Design review of a minibinder against a DJ-1/PfpI family protein

The target, a DJ-1/PfpI family protein from Gammaproteobacteria: MKTILIIAPEGGMLLEATGIADIFTRANQLRPADAPEPHYQVTLATTQPHHVIHGASGFKLLAEHRLCDLAPHTPFDTIMVTGRGLTEEEGDQVAQWLSQAAPYARRVVSVCGGALLLTQAG

The starting binder, 78 residues long: PSMRELEEMARRLGVRATIVNDRGRVTVIAKSDRPGVKEEVERRLREMGVREYSVIQLPESASAAFVLDEDDSILAAN

Structure prediction before any mutation:
């Protein structure tokens, strides 16, 4: 079983996070019916000090984790960062956590979100 | 290089990209209609010291931006 952490920003496009979760869910459904455990276990973390992620659409997601509560040495197979909507502060928080967490993960993915550093540059 | 450094490289090139770092093997899926972006990204990765990389340039209009690998398929959310 491979653990997948999705980190989603406040104010972002929720389809990035939910779509990724659905891809892994579909992959589990394609496994043989007699498999005893899901191939992937997907979990969601927010960058916020609360468990609710507010989407740009006005919809909300309930995150199982807050990033501030996750020990960086937690062994996730894949850490996925959805990048749309990240403020400079959120980006710094995520980068700091990842600098410590990346050695314990097999792979890290930054999903194309359209969050350009133009806001940081000007 | 860190994920932040890789994201900065894409930003400086003005390219929307999905970036996968698998234990130092870096895959970049860049969406751009500008010619030569693949080669530019490859050059930047070499300058950053990345020894194993794969770069895919897709048209800006492309609806999928994920790389499939043999063990784990990653597809665009549709």
């Amino acid at each position: 079983m491979k653990t997948i952490l999705i980190i989603a920003p406040e104010g972002g496009m929720l389809l990035e996070a939910t779509g990724i979760a659905d891809i892994f869910t579909r992959a589990n459904q394609l496994r043989p019916a007699d498999a005893p455990e899901p191939h992937y276990q997907v979990t969601l973390a927010t960058t916020q000090p609360h468990h609710v992620i507010h989407g740009a659409s006005g919809f909300k997601l309930l995150a199982e984790h807050r990033l501030c509560d996750l020990a960086p040495h937690t062994p996730f197979d894949t850490i996925m960062v959805t990048g749309r909507g990240l403020t400079e502060e959120e980006g710094d928080q995520v980068a700091q956590w990842l600098s410590q967490a990346a050695p314990y993960a097999r792979r890290v993915v930054s999903v194309c979100g359209g969050a350009l550093l133009l806001t940081q540059a000007g | 290089p860190s994920m932040r450094e890789l994201e900065e490289m894409a930003r400086r090139l003005g390219v929307r990209a999905t970036i996968v770092n698998d234990r130092g093997r870096v895959t970049v899926i860049a969406k751009s209609d500008r010619p030569g972006v693949k080669e530019e990204v490859e050059r930047r990765l070499r300058e950053m010291g990345v020894r194993e990389y794969s770069v895919i340039q897709l048209p800006e209009s492309a609806s999928a931006a994920f790389v499939l690998d043999e063990d784990d398929s990653i597809l665009a959310a549709n």

The site centred on the target strand from R107 to C112, with its flanking loops and nearby helices. The binder's first strand paired with it through backbone hydrogen bonds, its first helix lay against target V108 to S110, D92 and A95, and its third helix reached target K2, Y40, R106 and R107. All structures and binding changes here came from a prediction model's assessment of each interface, not from measurement. Each variant was made from the best design so far, called the parent.

T27F changed a residue in the binder's second strand that had no stable contact with the target. Modelled in the complex, the variant was seemingly a weaker binder. The phenylalanine found no partner either, and although the binder shifted position, the contacts did not explain the loss.

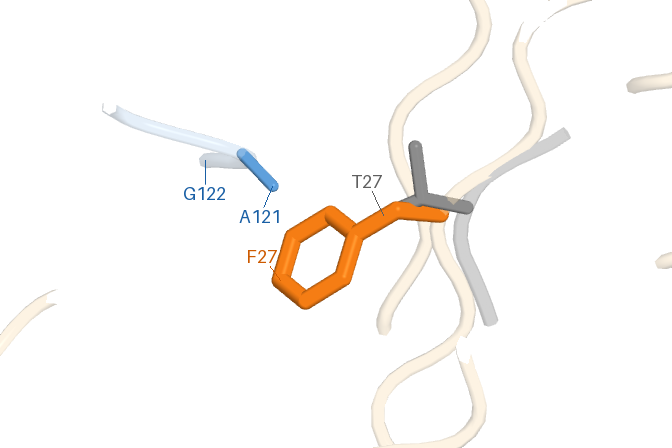
T27F near target A121 and G122, with the old side chain in gray, the new one in orange and target residues in blue. These views use one predicted model apiece and draw its polar contacts as dashes; the description keeps to bonds found in a majority of the models.

D22F replaced a first-strand aspartate that formed a salt bridge with target R106 and lay against R107. Modelling suggested that the binder lost much of its affinity. The ring touched both arginines, but the binder moved, and neither position 22 nor binder D72 kept its salt bridge to target R106. A bulky ring probably fitted poorly at this polar spot.

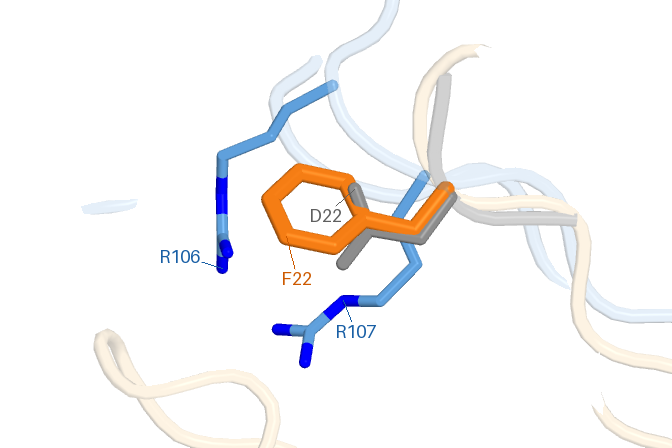
D22F beside target R106 and R107.

V20M lengthened a first-strand side chain that rested on target V109. Against the parent, its predicted binding was judged about equivalent, and it was not kept. The methionine also reached target R107, and in the shifted complex binder D69 paired with target R106 and binder I74 met target A27, apparently without net benefit.

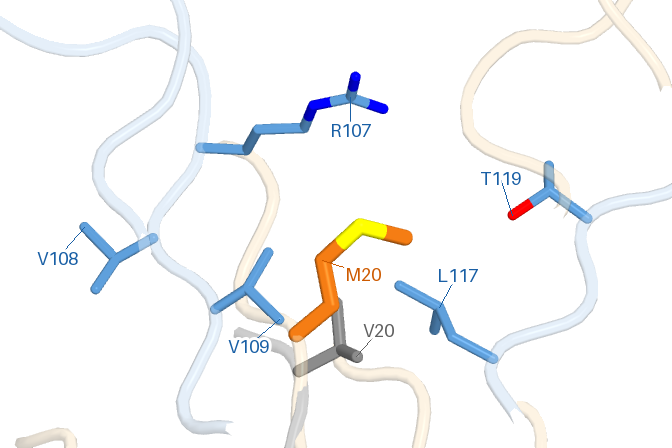
V20M with target R107, V108, V109, L117 and T119.

K31V/D69M altered a second-strand lysine with no lasting target contact and a third-helix aspartate that only grazed target R107. The modelled variant was seemingly a stronger binder and became the parent. The binder shifted, yet neither new residue held a contact, so the gain had no evident cause and could not be assigned to either mutation.

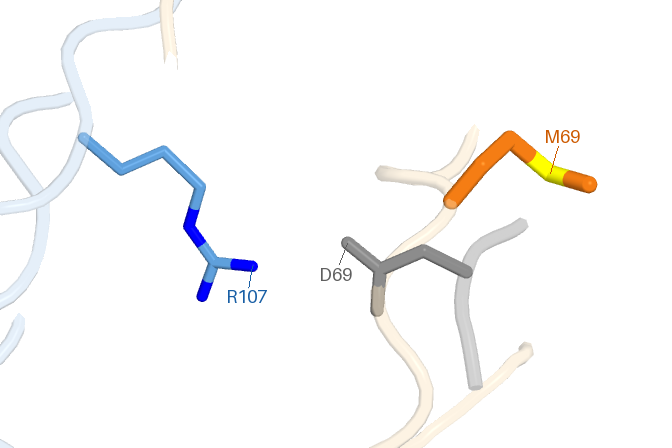
D69M, from the K31V/D69M variant, near target R107.

I19Y changed a first-strand residue whose backbone hydrogen-bonded to that of target S110. Modelling suggested a large loss of affinity. The tyrosine kept that bond and leaned on S110, while binder T18 gained target L116 and binder M3 left target V108, V109 and S110 for V81 and A95. The ring may have crowded the first helix off the target strand.

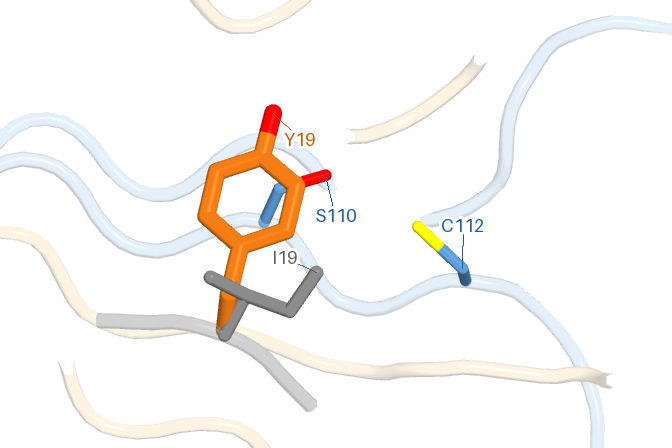
I19Y beside target S110 and C112.

T18I/N21K changed two first-strand residues. T18 had touched target V111 and hydrogen-bonded to the C112 backbone, while N21 had paired backbones with target V108. Predicted binding was judged about equal to that of the parent, which stayed. I18 brushed target V109 to V111 and A115, and K21 kept the backbone bond, which needs no particular side chain. The binder shifted, bringing its E7 onto target C112 and its R16 onto target G113 and A115.

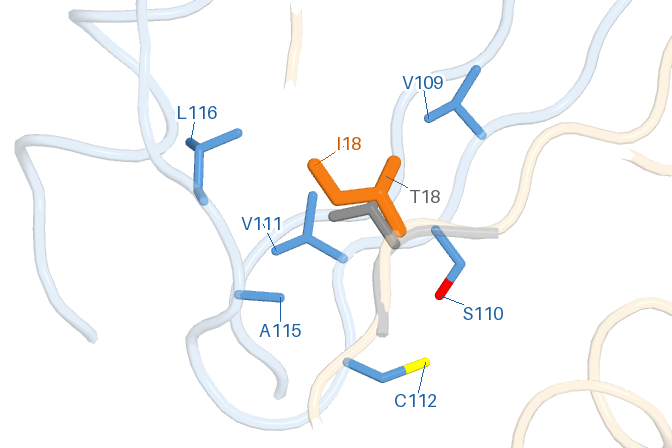
T18I, from the T18I/N21K variant, with target V109 to C112, A115 and L116.

L68E put a charge in place of a third-helix leucine that lay against target F24. In the model, the variant appeared to be a weaker binder. The glutamate formed a salt bridge with target R107, and the binder moved, its V20 losing contact with that arginine. The ion pair probably could not make up for the lost hydrophobic packing.

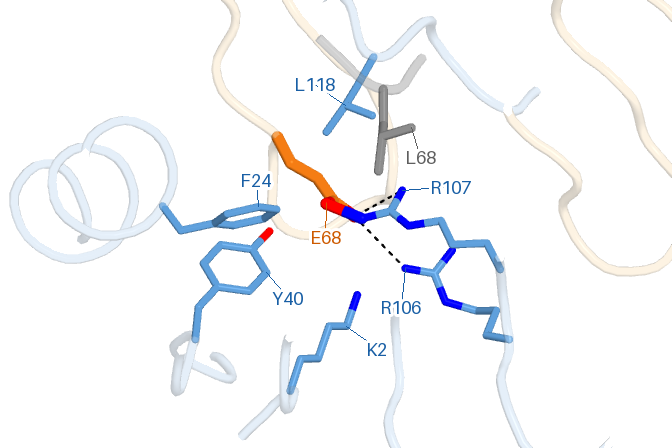
L68E, with the old binder laid onto the new pose, near target F24, Y40, R106 and R107.

E7L replaced a first-helix glutamate that sat against target S110 and hydrogen-bonded to it. Modelling suggested that affinity fell sharply. The leucine touched target S110, A115 and L118 but could not form the bond. Since the binder stayed in place, leaving the serine without this polar partner was the likely cause.

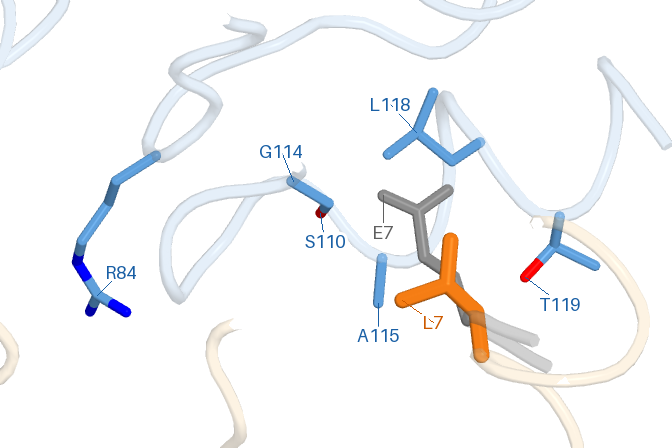
E7L with target S110, A115 and L118.

D72G removed a third-helix side chain that formed salt bridges with target K2 and R106 and rested against K2 and Y40. Compared with the parent, its predicted binding was judged worse. The glycine only skimmed target R106 and R107, and binder V20 lost target R107. Binder E70 took over the bridge to target K2, apparently too little compensation, and glycine may also have loosened the helix.

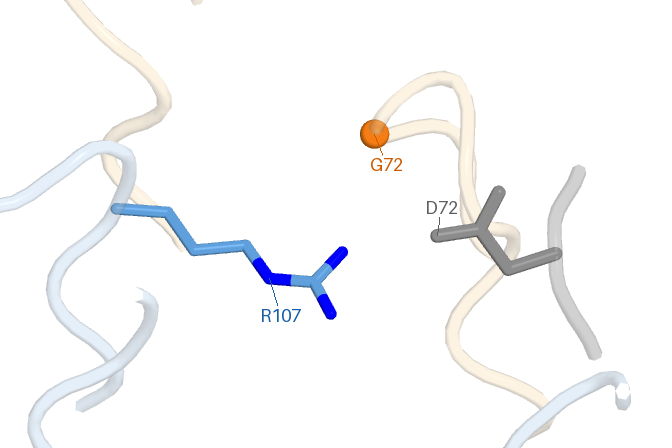
D72G near target R107, with the old binder laid onto the new pose.

D71L replaced a third-helix aspartate that had no consistent partner on the target. Modelled in the complex, the variant was seemingly a stronger binder, and it became the parent. The leucine lightly touched target I23, V109 and V111. As the binder resettled, its A17 paired backbones with target G113, its L68 reached target L15 and its R16 neared the like-charged target R84, while its D72 lost target K2 and its V20 lost target R107. Trading a charge for a nonpolar side chain probably let the helix approach this hydrophobic surface.

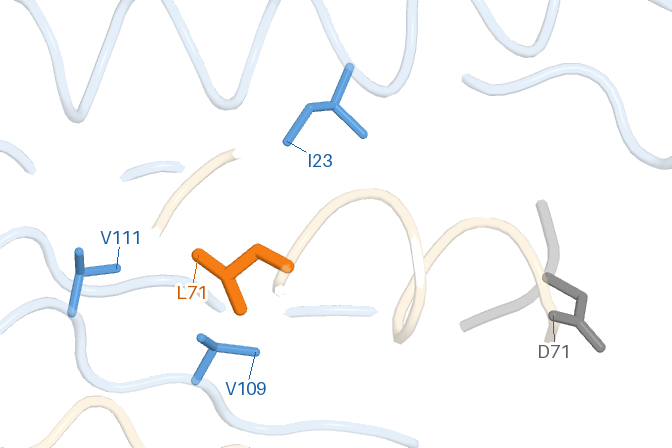
D71L with target I23, V109 and V111, the old binder laid onto the new pose.

A17S added a hydroxyl to the first-strand residue whose backbone bonded to target G113. Modelling suggested that the binder roughly retained its affinity, and the parent stood. The serine made backbone bonds to both target C112 and G113, so its side chain probably contributed little.

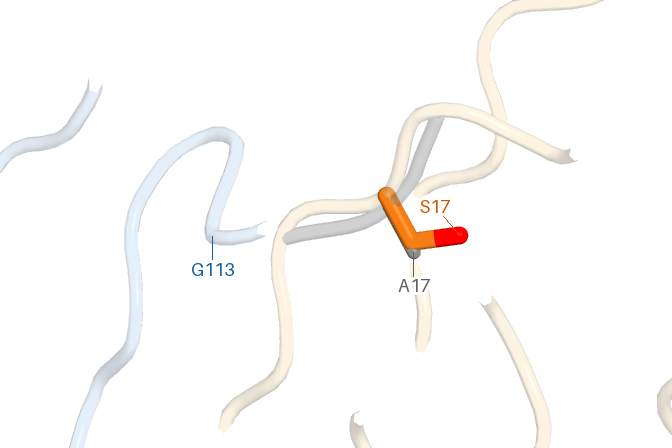
A17S beside target G113.

L68G/L75V trimmed two third-helix leucines. L68 had touched target L15 and G19, while L75 had touched target F24, M80 and R107, with a backbone hydrogen bond to R107. Predicted binding was judged worse than the parent's. G68 merely grazed target I23, V75 lost only M80, and binder A76 picked up target F24 and Y40. Reduced hydrophobic packing or a more flexible helix could explain the loss, though the two mutations were not separated.

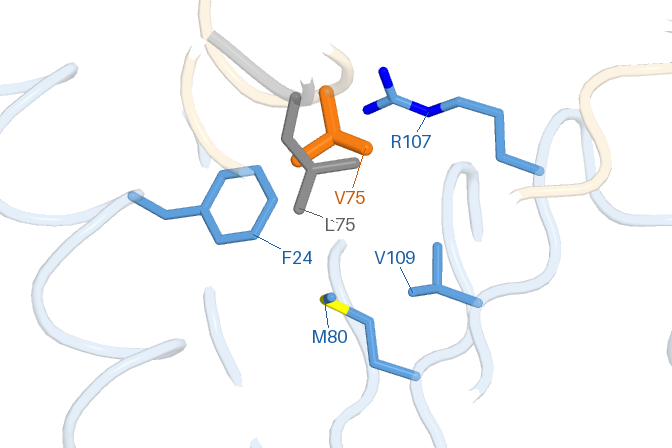
L75V, from the L68G/L75V variant, with target F24, M80, R107 and V109.

D22N neutralised the first-strand aspartate that bridged to target R106 and lay against R107. The modelled variant was seemingly no different as a binder and was not kept. The asparagine held R107 but lost the bridge, while binder R4 gained one to target D92 and the charge of binder R23 no longer sat near target R106. The charge at position 22 thus looked dispensable, pointing to bulk as the trouble with D22F.

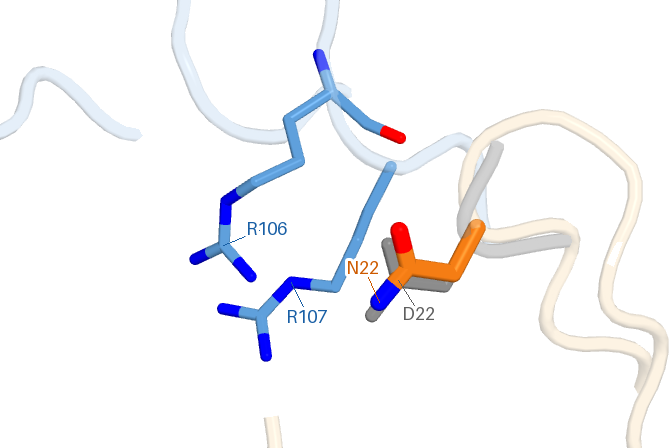
D22N beside target R106 and R107.

R23E reversed the charge of a binder loop residue that paired backbones with target R106 and lay against it despite their like charges. Modelling suggested that affinity was about unchanged, and the parent was retained. The glutamate kept the bond and the packing but formed no salt bridge, so the backbone probably mattered more than the charge.

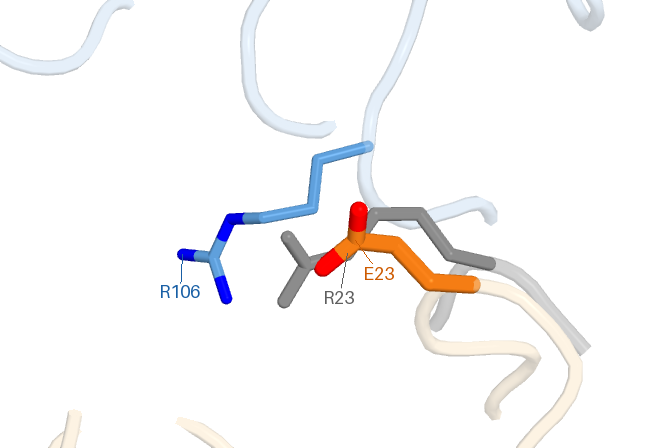
R23E beside target R106.

R11E reversed a first-helix charge that had no regular contact with the target. Its predicted binding was judged comparable to the parent's, and it was not carried forward. The glutamate also stayed clear of the target, which likely explained the tolerance.

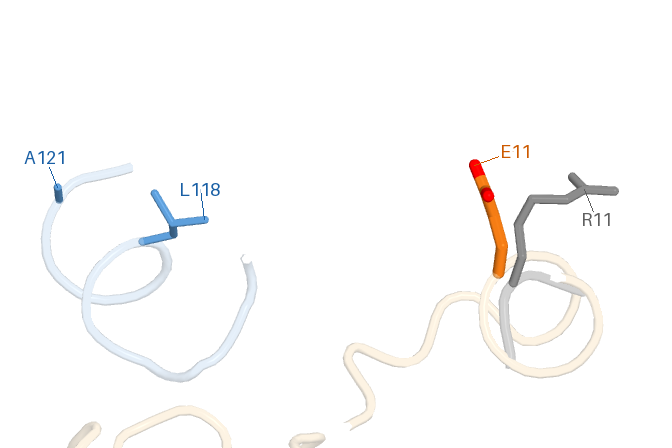
R11E near target L118 and A121.

T18I, now on its own, replaced the first-strand threonine that touched target V111 and hydrogen-bonded to the C112 backbone. Modelled with the target, the variant was seemingly a stronger binder and became the parent. The isoleucine settled against target V111 and L116. The binder shifted, its M3 gaining target L98 and its R4 gaining target D92 and A95. Its A17 lost target G113, its L68 lost target L15, and its R16 drew away from target R84. Nonpolar packing probably outweighed the lost hydrogen bond here. The earlier neutral variant had carried N21K and lacked D71L, and either difference may have mattered.

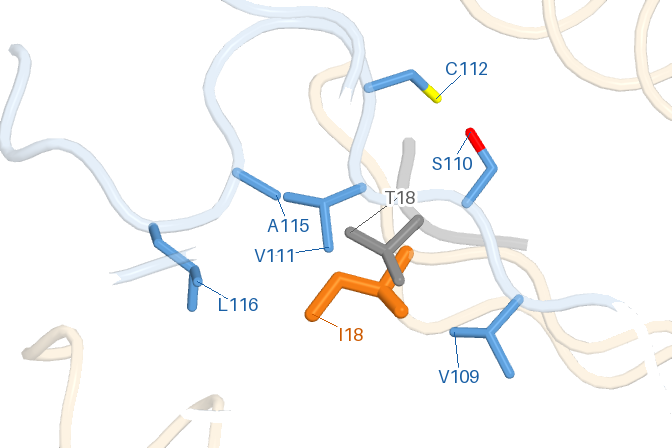
T18I with target V109 to C112, A115 and L116.

The best design was T18I/K31V/D69M/D71L, predicted to bind far better than the start, with a confidently modelled interface. Its sequence: PSMRELEEMARRLGVRAIIVNDRGRVTVIAVSDRPGVKEEVERRLREMGVREYSVIQLPESASAAFVLMELDSILAAN

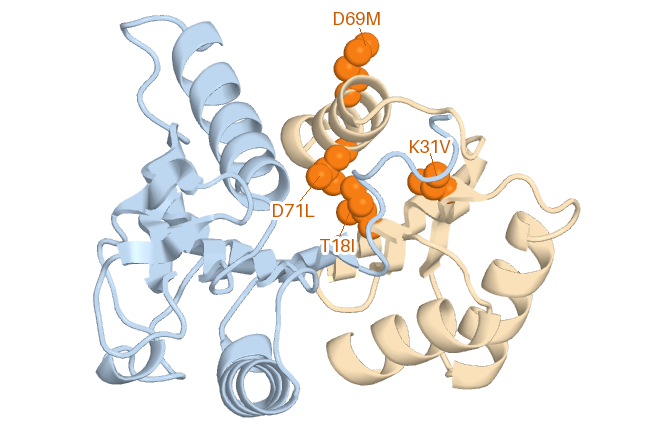
The final complex, with the target in pale blue, the binder in pale orange and side chains that differ from the start as orange spheres.

Overall, the predictions favored a binder that extended the target's sheet, with binder positions 17, 19, 21 and 23 bonding to the backbone of target C112, S110, V108 and R106. Along that binder strand they favored isoleucine at 18 against target V111 and L116, at least in the final setting, valine or methionine at 20 over target V109, and a small polar residue at 22. Aromatic rings at 19 and 22 brought large predicted losses. In the first helix, binder E7 appeared to need its hydrogen bond to target S110, while M3 and R4, never mutated, supplied nonpolar packing and a salt bridge to target D92.

On the binder's third helix, the predictions favored leucines at 68, 71 and 75, facing target G19, I20, I23, F24 and L116. They disfavored glutamate at 68, glycine at 72 and trimming 68 and 75 together, as well as phenylalanine at second-strand position 27. Charge reversals at binder positions 11 and 23 made little predicted difference, and new contacts alone were a poor guide to improvement.